Edits to a nanobody directed at a Pelotomaculum nucleoside 2-deoxyribosyltransferase

The starting design was a 116-residue nanobody (VHH), modelled against a helix and neighbouring strand and loop residues of nucleoside 2-deoxyribosyltransferase from Pelotomaculum. All structures and binding outcomes described here came from computation, not from experiment. Residues are numbered sequentially along each chain rather than by an antibody scheme.

Target sequence: MLVYLAGAISWYIRNNKFNECLKWRISLTEKLNMLDVKCFNACTNLKQNMLYTNLSNLKQNVFYLSESDIIIVNTDHILESPGTIFELTYCYLKQKPVIGLGINENINSSFHLSSCIDQYLKDEDEVVEYIKSLYHLEIK

Starting nanobody sequence: EVQLQASGGGLVQAGGSLRLSCAASRSLDDFLQLGWYRQAPGKQRELVASIILEDTINYPDSVKGRFAISRDNAENTVYLQMNSLKPEDTAVYYCNTIDPNLRIFWGQGTQVTVSS

Co-folded model of the target and the binder:
Amino acid sequence: MLVYLAGAISWYIRNNKFNECLKWRISLTEKLNMLDVKCFNACTNLKQNMLYTNLSNLKQNVFYLSESDIIIVNTDHILESPGTIFELTYCYLKQKPVIGLGINENINSSFHLSSCIDQYLKDEDEVVEYIKSLYHLEIK
Amino acid sequence: EVQLQASGGGLVQAGGSLRLSCAASRSLDDFLQLGWYRQAPGKQRELVASIILEDTINYPDSVKGRFAISRDNAENTVYLQMNSLKPEDTAVYYCNTIDPNLRIFWGQGTQVTVSS
Repeated sequence: MLVYLAGAISWYIRNNKFNECLKWRISLTEKLNMLDVKCFNACTNLKQNMLYTNLSNLKQNVFYLSESDIIIVNTDHILESPGTIFELTYCYLKQKPVIGLGINENINSSFHLSSCIDQYLKDEDEVVEYIKSLYHLEIK
Repeated sequence: EVQLQASGGGLVQAGGSLRLSCAASRSLDDFLQLGWYRQAPGKQRELVASIILEDTINYPDSVKGRFAISRDNAENTVYLQMNSLKPEDTAVYYCNTIDPNLRIFWGQGTQVTVSS
């Protein structure tokens, strides 16, 4: 089972907070691994000194979105993330399940964006329990 | 490919100490996370320690204050110092890493047995 981890990256880089957008991705990967669930992130190198790698990065992300069973989107700074909004638009058009990590009331003021997220969960533990229950997984 | 080799398990009396080692086939700087897990017979595997991004260290309440994870970049080795061991700490211990692509690599387990 493959989970795509979406969320703002560029905002965190511009604000010298890159580790914040990495930590939740690593933490959720750690937790979902207990269920034998694999995670994918759009960047091939998530360390702070990584700017971007090539012109085909968007096509690589769309490929992995198409291969993923479910998308978890971190809603922090999502309105400042055109890349995340593009990925959510793709998921909507392809009818991919999208679960929001974190409750962000500001999304509700955007009719189109709020329509791209199926359900909001407050934290990583709720996301893990949701995936475990929905797909009938066992802790290894 | 990444290879991890865990060692240092054995038999120890309750209240004793043990240090596990996990040697990596690559530089530890290549990884975003370094971790130790354990699994007792008939129990689910559980996290006992992790380092995320070299500075965020996590422990579950069951081992906090007794176990310490550390790394030696020169030796490409991750350690788990286990103090004040209890019979409940008896398990097979595994090390793992997460790389920048969120791929997960596991080491072979090492048995720790704590006698009462």

CDR2 covered one end of the target helix, with I52 and L53 lying against the stretch from target N19 to S27. Binder Q33 and S50 hydrogen-bonded to target E30. In CDR3, I98 and I104 flanked target T29, and L102 reached target C39 and N41. The framework also took part, with Y37 and R45 resting on target M34 and Q44 on target I139.

(1) L53I, in CDR2, scored far below the starting design. The leucine had lain against target N19, L22, K23 and I26, whereas the mutant could not be placed reliably. Isoleucine branches closer to the backbone, a shape that may have fitted poorly in the loop as it then stood.

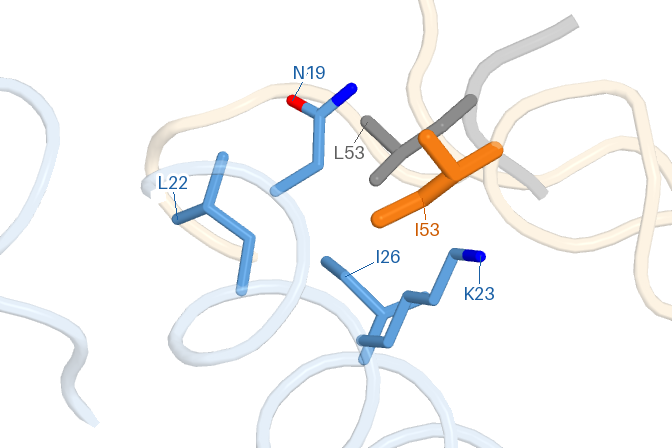
Binder edit L53I beside target N19, L22, K23 and I26, with the old side chain in gray, the new one in orange and target residues in blue. Only one of the repeated predictions is pictured each time, with dashes for its possible hydrogen bonds; some don't hold up in repeat predictions, and the text doesn't count them.

(2) I52M+N101S, in CDR2 and CDR3, was predicted to be very harmful. Binder I52 had contacted target I26 and S27, while N101 had only grazed target C39 and T44. No dependable binding mode emerged. Replacing a compact helix contact with a flexible methionine was a plausible cause, but the two edits were not separated.

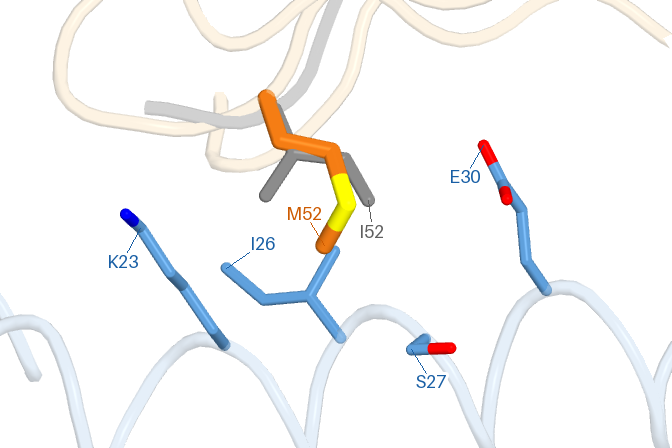
Binder edit I52M, superimposed on the earlier pose, with target K23, I26, S27 and E30.

(3) With E54D in CDR2, the modelled interface deteriorated relative to the starting design. The edit kept the negative charge and shortened the side chain by one methylene. Neither acid held a consistent contact with the target, so the contacts did not explain the loss.

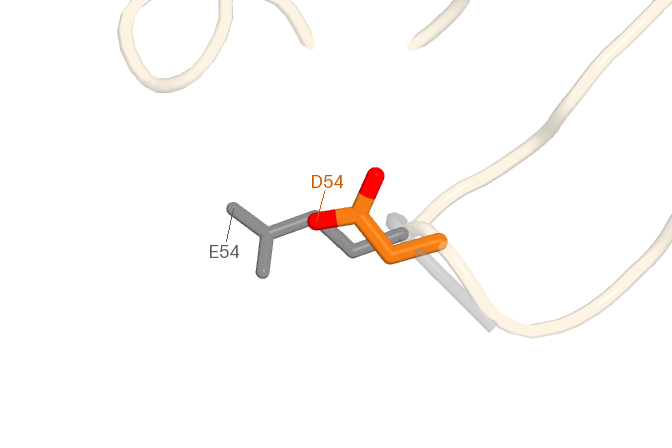
Binder edit E54D, with no target residue near enough to be drawn.

(4) R103F, in CDR3, was predicted to be harmless, scoring about level with the starting design, and was not retained. Neither the arginine nor the phenylalanine engaged the target steadily. Neighbouring binder L102 gained a contact with target T29, to no evident benefit.

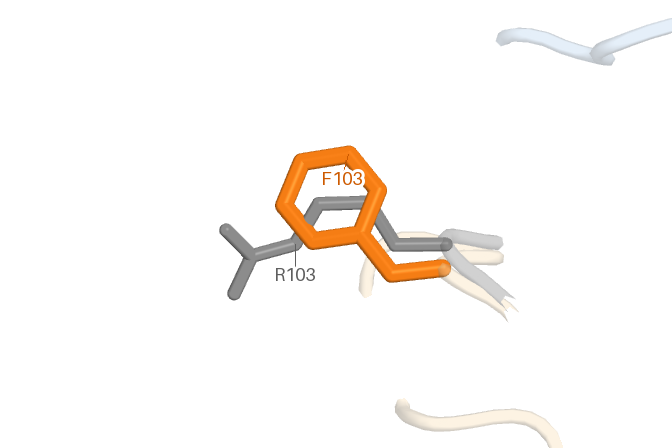
Binder edit R103F, with no target residue within drawing distance.

(5) The CDR3 mutant I98Q+N101T was predicted to bind more weakly than the starting design. Binder I98 had rested on target T29 and E30; the glutamine touched target I26 and T29 and hydrogen-bonded to the I26 backbone. Binder T101 made no lasting contact. Framework Y37 and W106 gained hydrogen bonds to target E30 and N33, respectively, but binder S50 lost its bond to E30, and CDR1 residues D29 and L32 released target K47. The new polar contacts apparently did not repay those losses, although neither edit could be blamed alone.

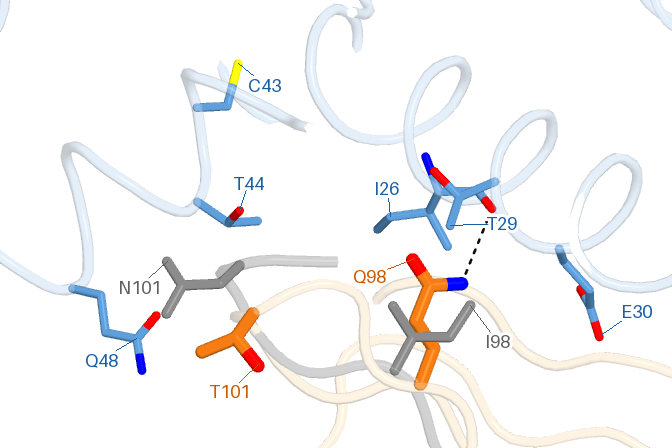
Binder edits I98Q+N101T with target I26, T29, E30, C43, T44 and Q48.

(6) L102A, in CDR3, was predicted to destabilize the complex. The leucine had pressed against target C39 and N41, whereas alanine only brushed target T29, C39 and T44. Binder L32 also lost its contact with target L46. A methyl group was probably too small to fill the space beside the target strand.

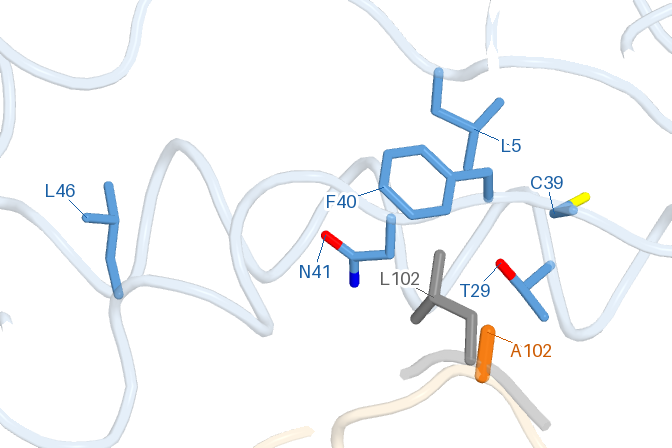
Binder edit L102A with target L5, T29, C39, F40, N41 and L46.

(7) L53I+I98T, in CDR2 and CDR3, scored far below the starting design. Both original residues had supplied nonpolar contacts to the target helix, L53 between N19 and I26, and I98 at T29 and E30. The mutant's placement was too uncertain to assign new contacts. Because L53I alone had already been very harmful in the model, the effect of the smaller, more polar threonine remained unknown.

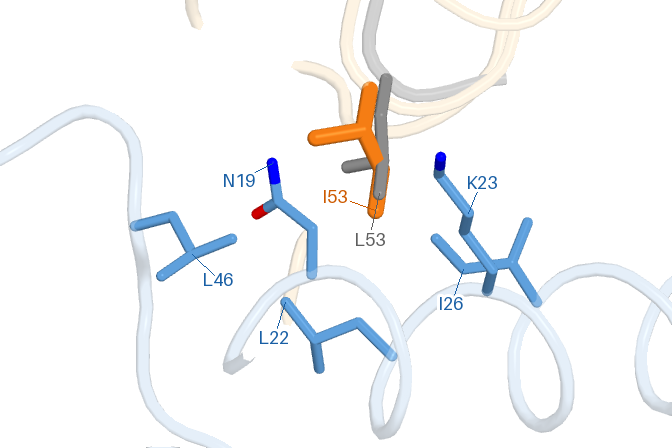
Binder edit L53I with target N19, L22, K23, I26 and L46.

(8) P100K, in CDR3, was predicted to be harmful. Proline had skimmed the target loop from C43 to L46, and lysine kept only a faint contact with target T44. CDR1 also lost its hold on target L46 and K47. The rigid proline may therefore have mattered more for shaping the binder's loops than for its own contacts.

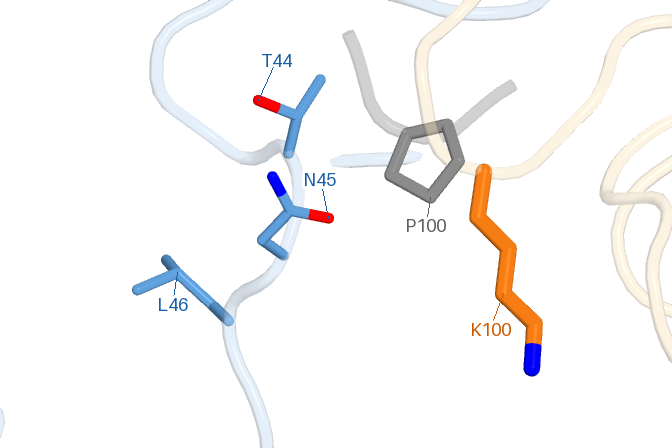
Binder edit P100K with target T44, N45 and L46.

(9) With I104S in CDR3, the modelled interface improved, and this mutant replaced the starting design as the running best. Isoleucine had leaned on target T29 and N33; serine instead hydrogen-bonded to N33. Framework Y37 gained a contact with target N33 and a bond to the E30 backbone, and framework Q39 bonded to the backbone of target K140. Binder L32 and I98 lost contact with target L46 and E30, respectively. A small hydroxyl side chain likely suited the target's amide and let the framework settle closer.

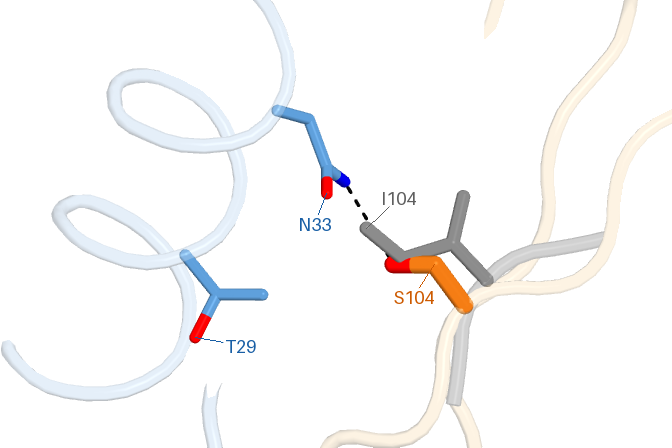
Binder edit I104S with target T29 and N33.

(10) L32M+I52Y, in CDR1 and CDR2, was predicted to destabilize the complex severely. In the running best, both original residues touched target I26, and I52 also met target E30. The mutant found no convincing position on the target. Longer or bulkier side chains may have crowded the helix around I26, but their separate effects were unresolved.

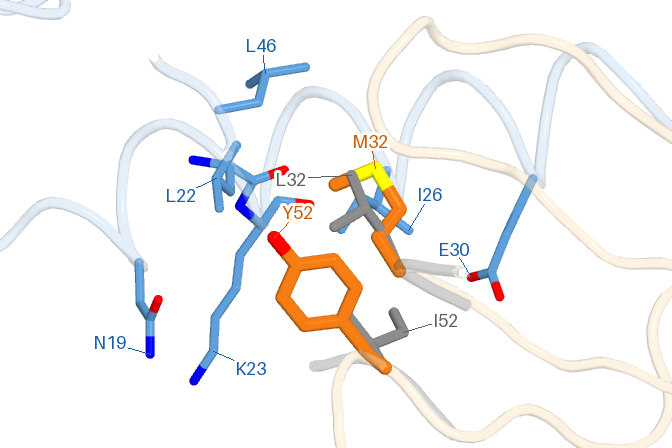
Binder edits L32M+I52Y, superimposed on the earlier pose, with target N19, L22, K23, I26, E30 and L46.

(11) R103F, now made in the CDR3 carrying I104S, scored above the running best and was retained. Arginine had lacked a stable partner, but phenylalanine lay against target F40 and Y64, an aromatic pair well suited to a nonpolar ring. Binder N101 also gained a hydrogen bond to target T44. Since the same edit had been neutral in mutant 4, I104S had presumably brought this patch within reach.

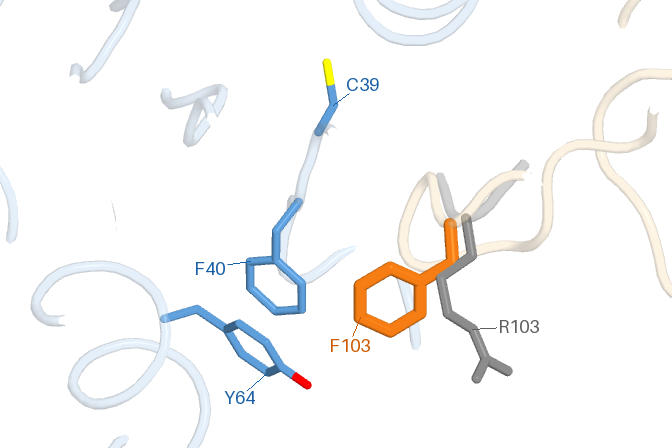
Binder edit R103F with target C39, F40 and Y64.

(12) The CDR2 pair L53I+E54D was predicted to be helpful, and both edits joined I104S and R103F in the running best. Where glutamate had made no regular contact, binder D54 lay against target K23 and formed a salt bridge with it. Binder I53 kept the leucine's contacts with target N19, L22 and I26 but gave up K23, while binder I52 exchanged target E30 for K23. Hydrogen bonds from binder T56 to target K23 and from binder N101 to target T44 disappeared. Each edit alone had scored below the starting design, so isoleucine may have freed the lysine for the aspartate. The CDR3 edits acquired in the meantime could also have contributed.

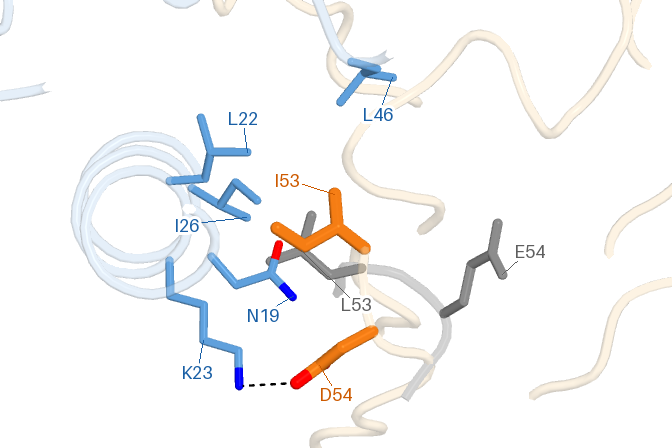
Binder edits L53I+E54D with target N19, L22, K23, I26 and L46.

(13) With L102I in CDR3, the modelled interface deteriorated sharply. The leucine of the running best nestled among target L5, R25, C39, F40 and N41, and its isomer yielded no trustworthy arrangement of the complex. Together with L102A, this suggested that the site required leucine's reach and shape as well as its hydrophobicity.

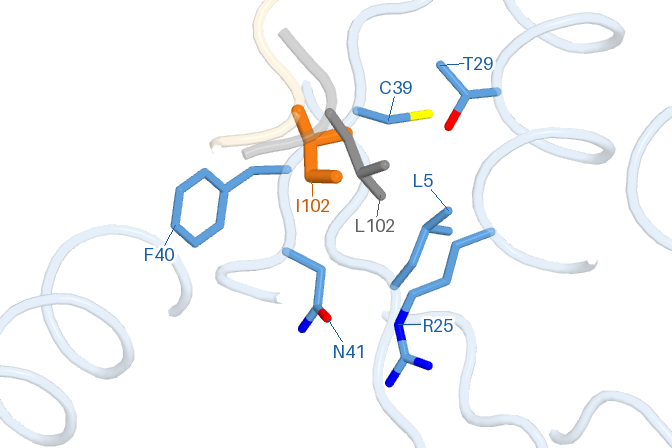
Binder edit L102I, superimposed on the earlier pose, with target L5, R25, T29, C39, F40 and N41.

(14) The CDR1 mutant Q33R was predicted to bind far more weakly than the running best. Arginine preserved the contacts with target I26 and E30 and replaced the hydrogen bond to E30 with a salt bridge. However, framework L47 lost target E30, and binder I53 lost target N19 and L22. Accommodating the longer side chain probably disturbed the surrounding fit by more than the charge pair could offset.

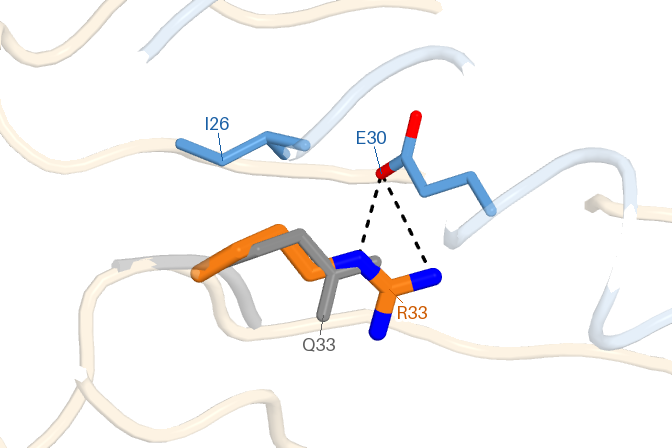
Binder edit Q33R with target I26 and E30.

(15) D54N, in CDR2, scored below the running best. The neutral amide lost the salt bridge to target K23 and only grazed target N19, while the nonpolar contact with K23 passed from binder I52 to I53. Because asparagine and aspartate are nearly the same size, the result pointed to the value of the negative charge in this background.

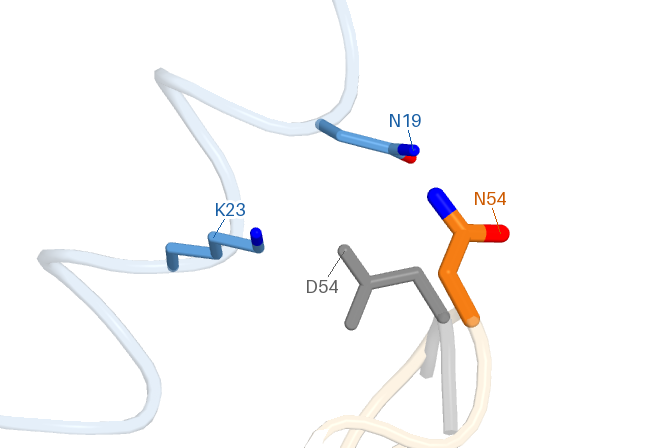
Binder edit D54N with target N19 and K23.

(16) S50H, in CDR2, was predicted to be harmless but offered no advantage over the running best, and it was not kept. Histidine hydrogen-bonded to target E30 as serine had. Framework Y37 lost its contacts with target N33 and the E30 backbone, and framework R45 lost a salt bridge to target D36. The contacts did not reveal why these losses cost so little.

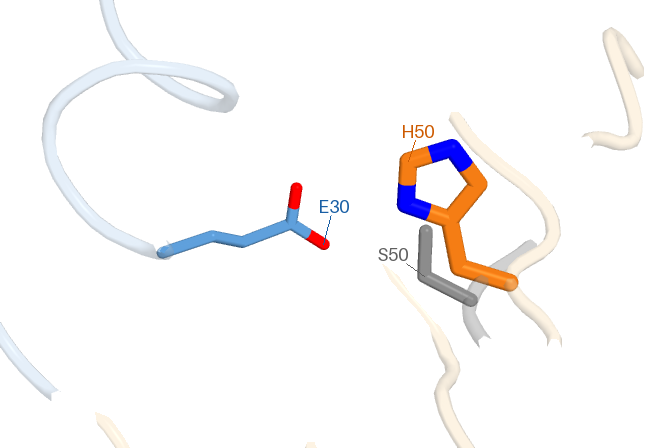
Binder edit S50H with target E30.

The best design overall was mutant 12, which carried L53I+E54D+R103F+I104S. It scored far above the starting design, and its interface was predicted with confidence.

Final nanobody sequence: EVQLQASGGGLVQAGGSLRLSCAASRSLDDFLQLGWYRQAPGKQRELVASIIIDDTINYPDSVKGRFAISRDNAENTVYLQMNSLKPEDTAVYYCNTIDPNLFSFWGQGTQVTVSS

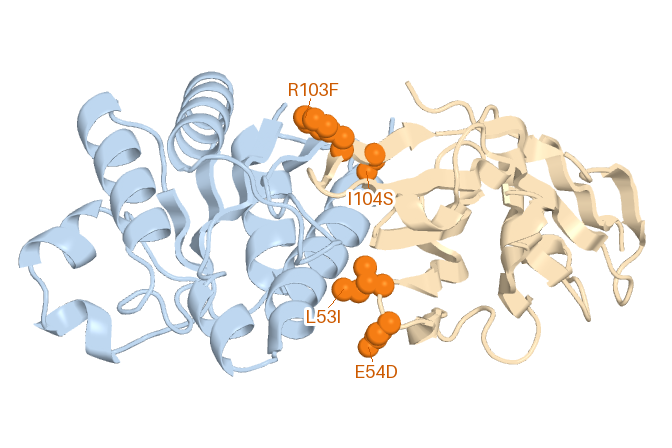
The whole final complex, with the target in pale blue, the binder in pale orange and the side chains that differ from the start as orange spheres.

Along the target helix, the predictions favored aliphatic binder residues at 32, 52 and 53 around target I26, with I98 against target T29. Target E30 was best served by neutral hydrogen-bonding partners: glutamine at binder position 33, and serine or histidine at 50. Aspartate at 54 supplied the charge for target K23, but was favored only when introduced with I53 after the CDR3 edits.

In CDR3, the predictions favored proline at 100, leucine at 102 beside the target strand, and a small polar serine at 104 for target N33. With that serine present, they also favored phenylalanine at 103 against target F40 and Y64. Framework Y37, Q39, Q44, R45, L47 and W106 extended the interface along the helix and to the target's C-terminal tail, although none was edited.

The predictions argued against shrinking or rebranching binder L102, placing arginine at 33 or lysine at 100, and neutralizing D54. Larger residues at 52 and polar residues at 98 also fared poorly, though only in double mutants. Several preferences appeared to depend on neighbouring residues, so an edit's predicted effect in one design did not settle its value in another.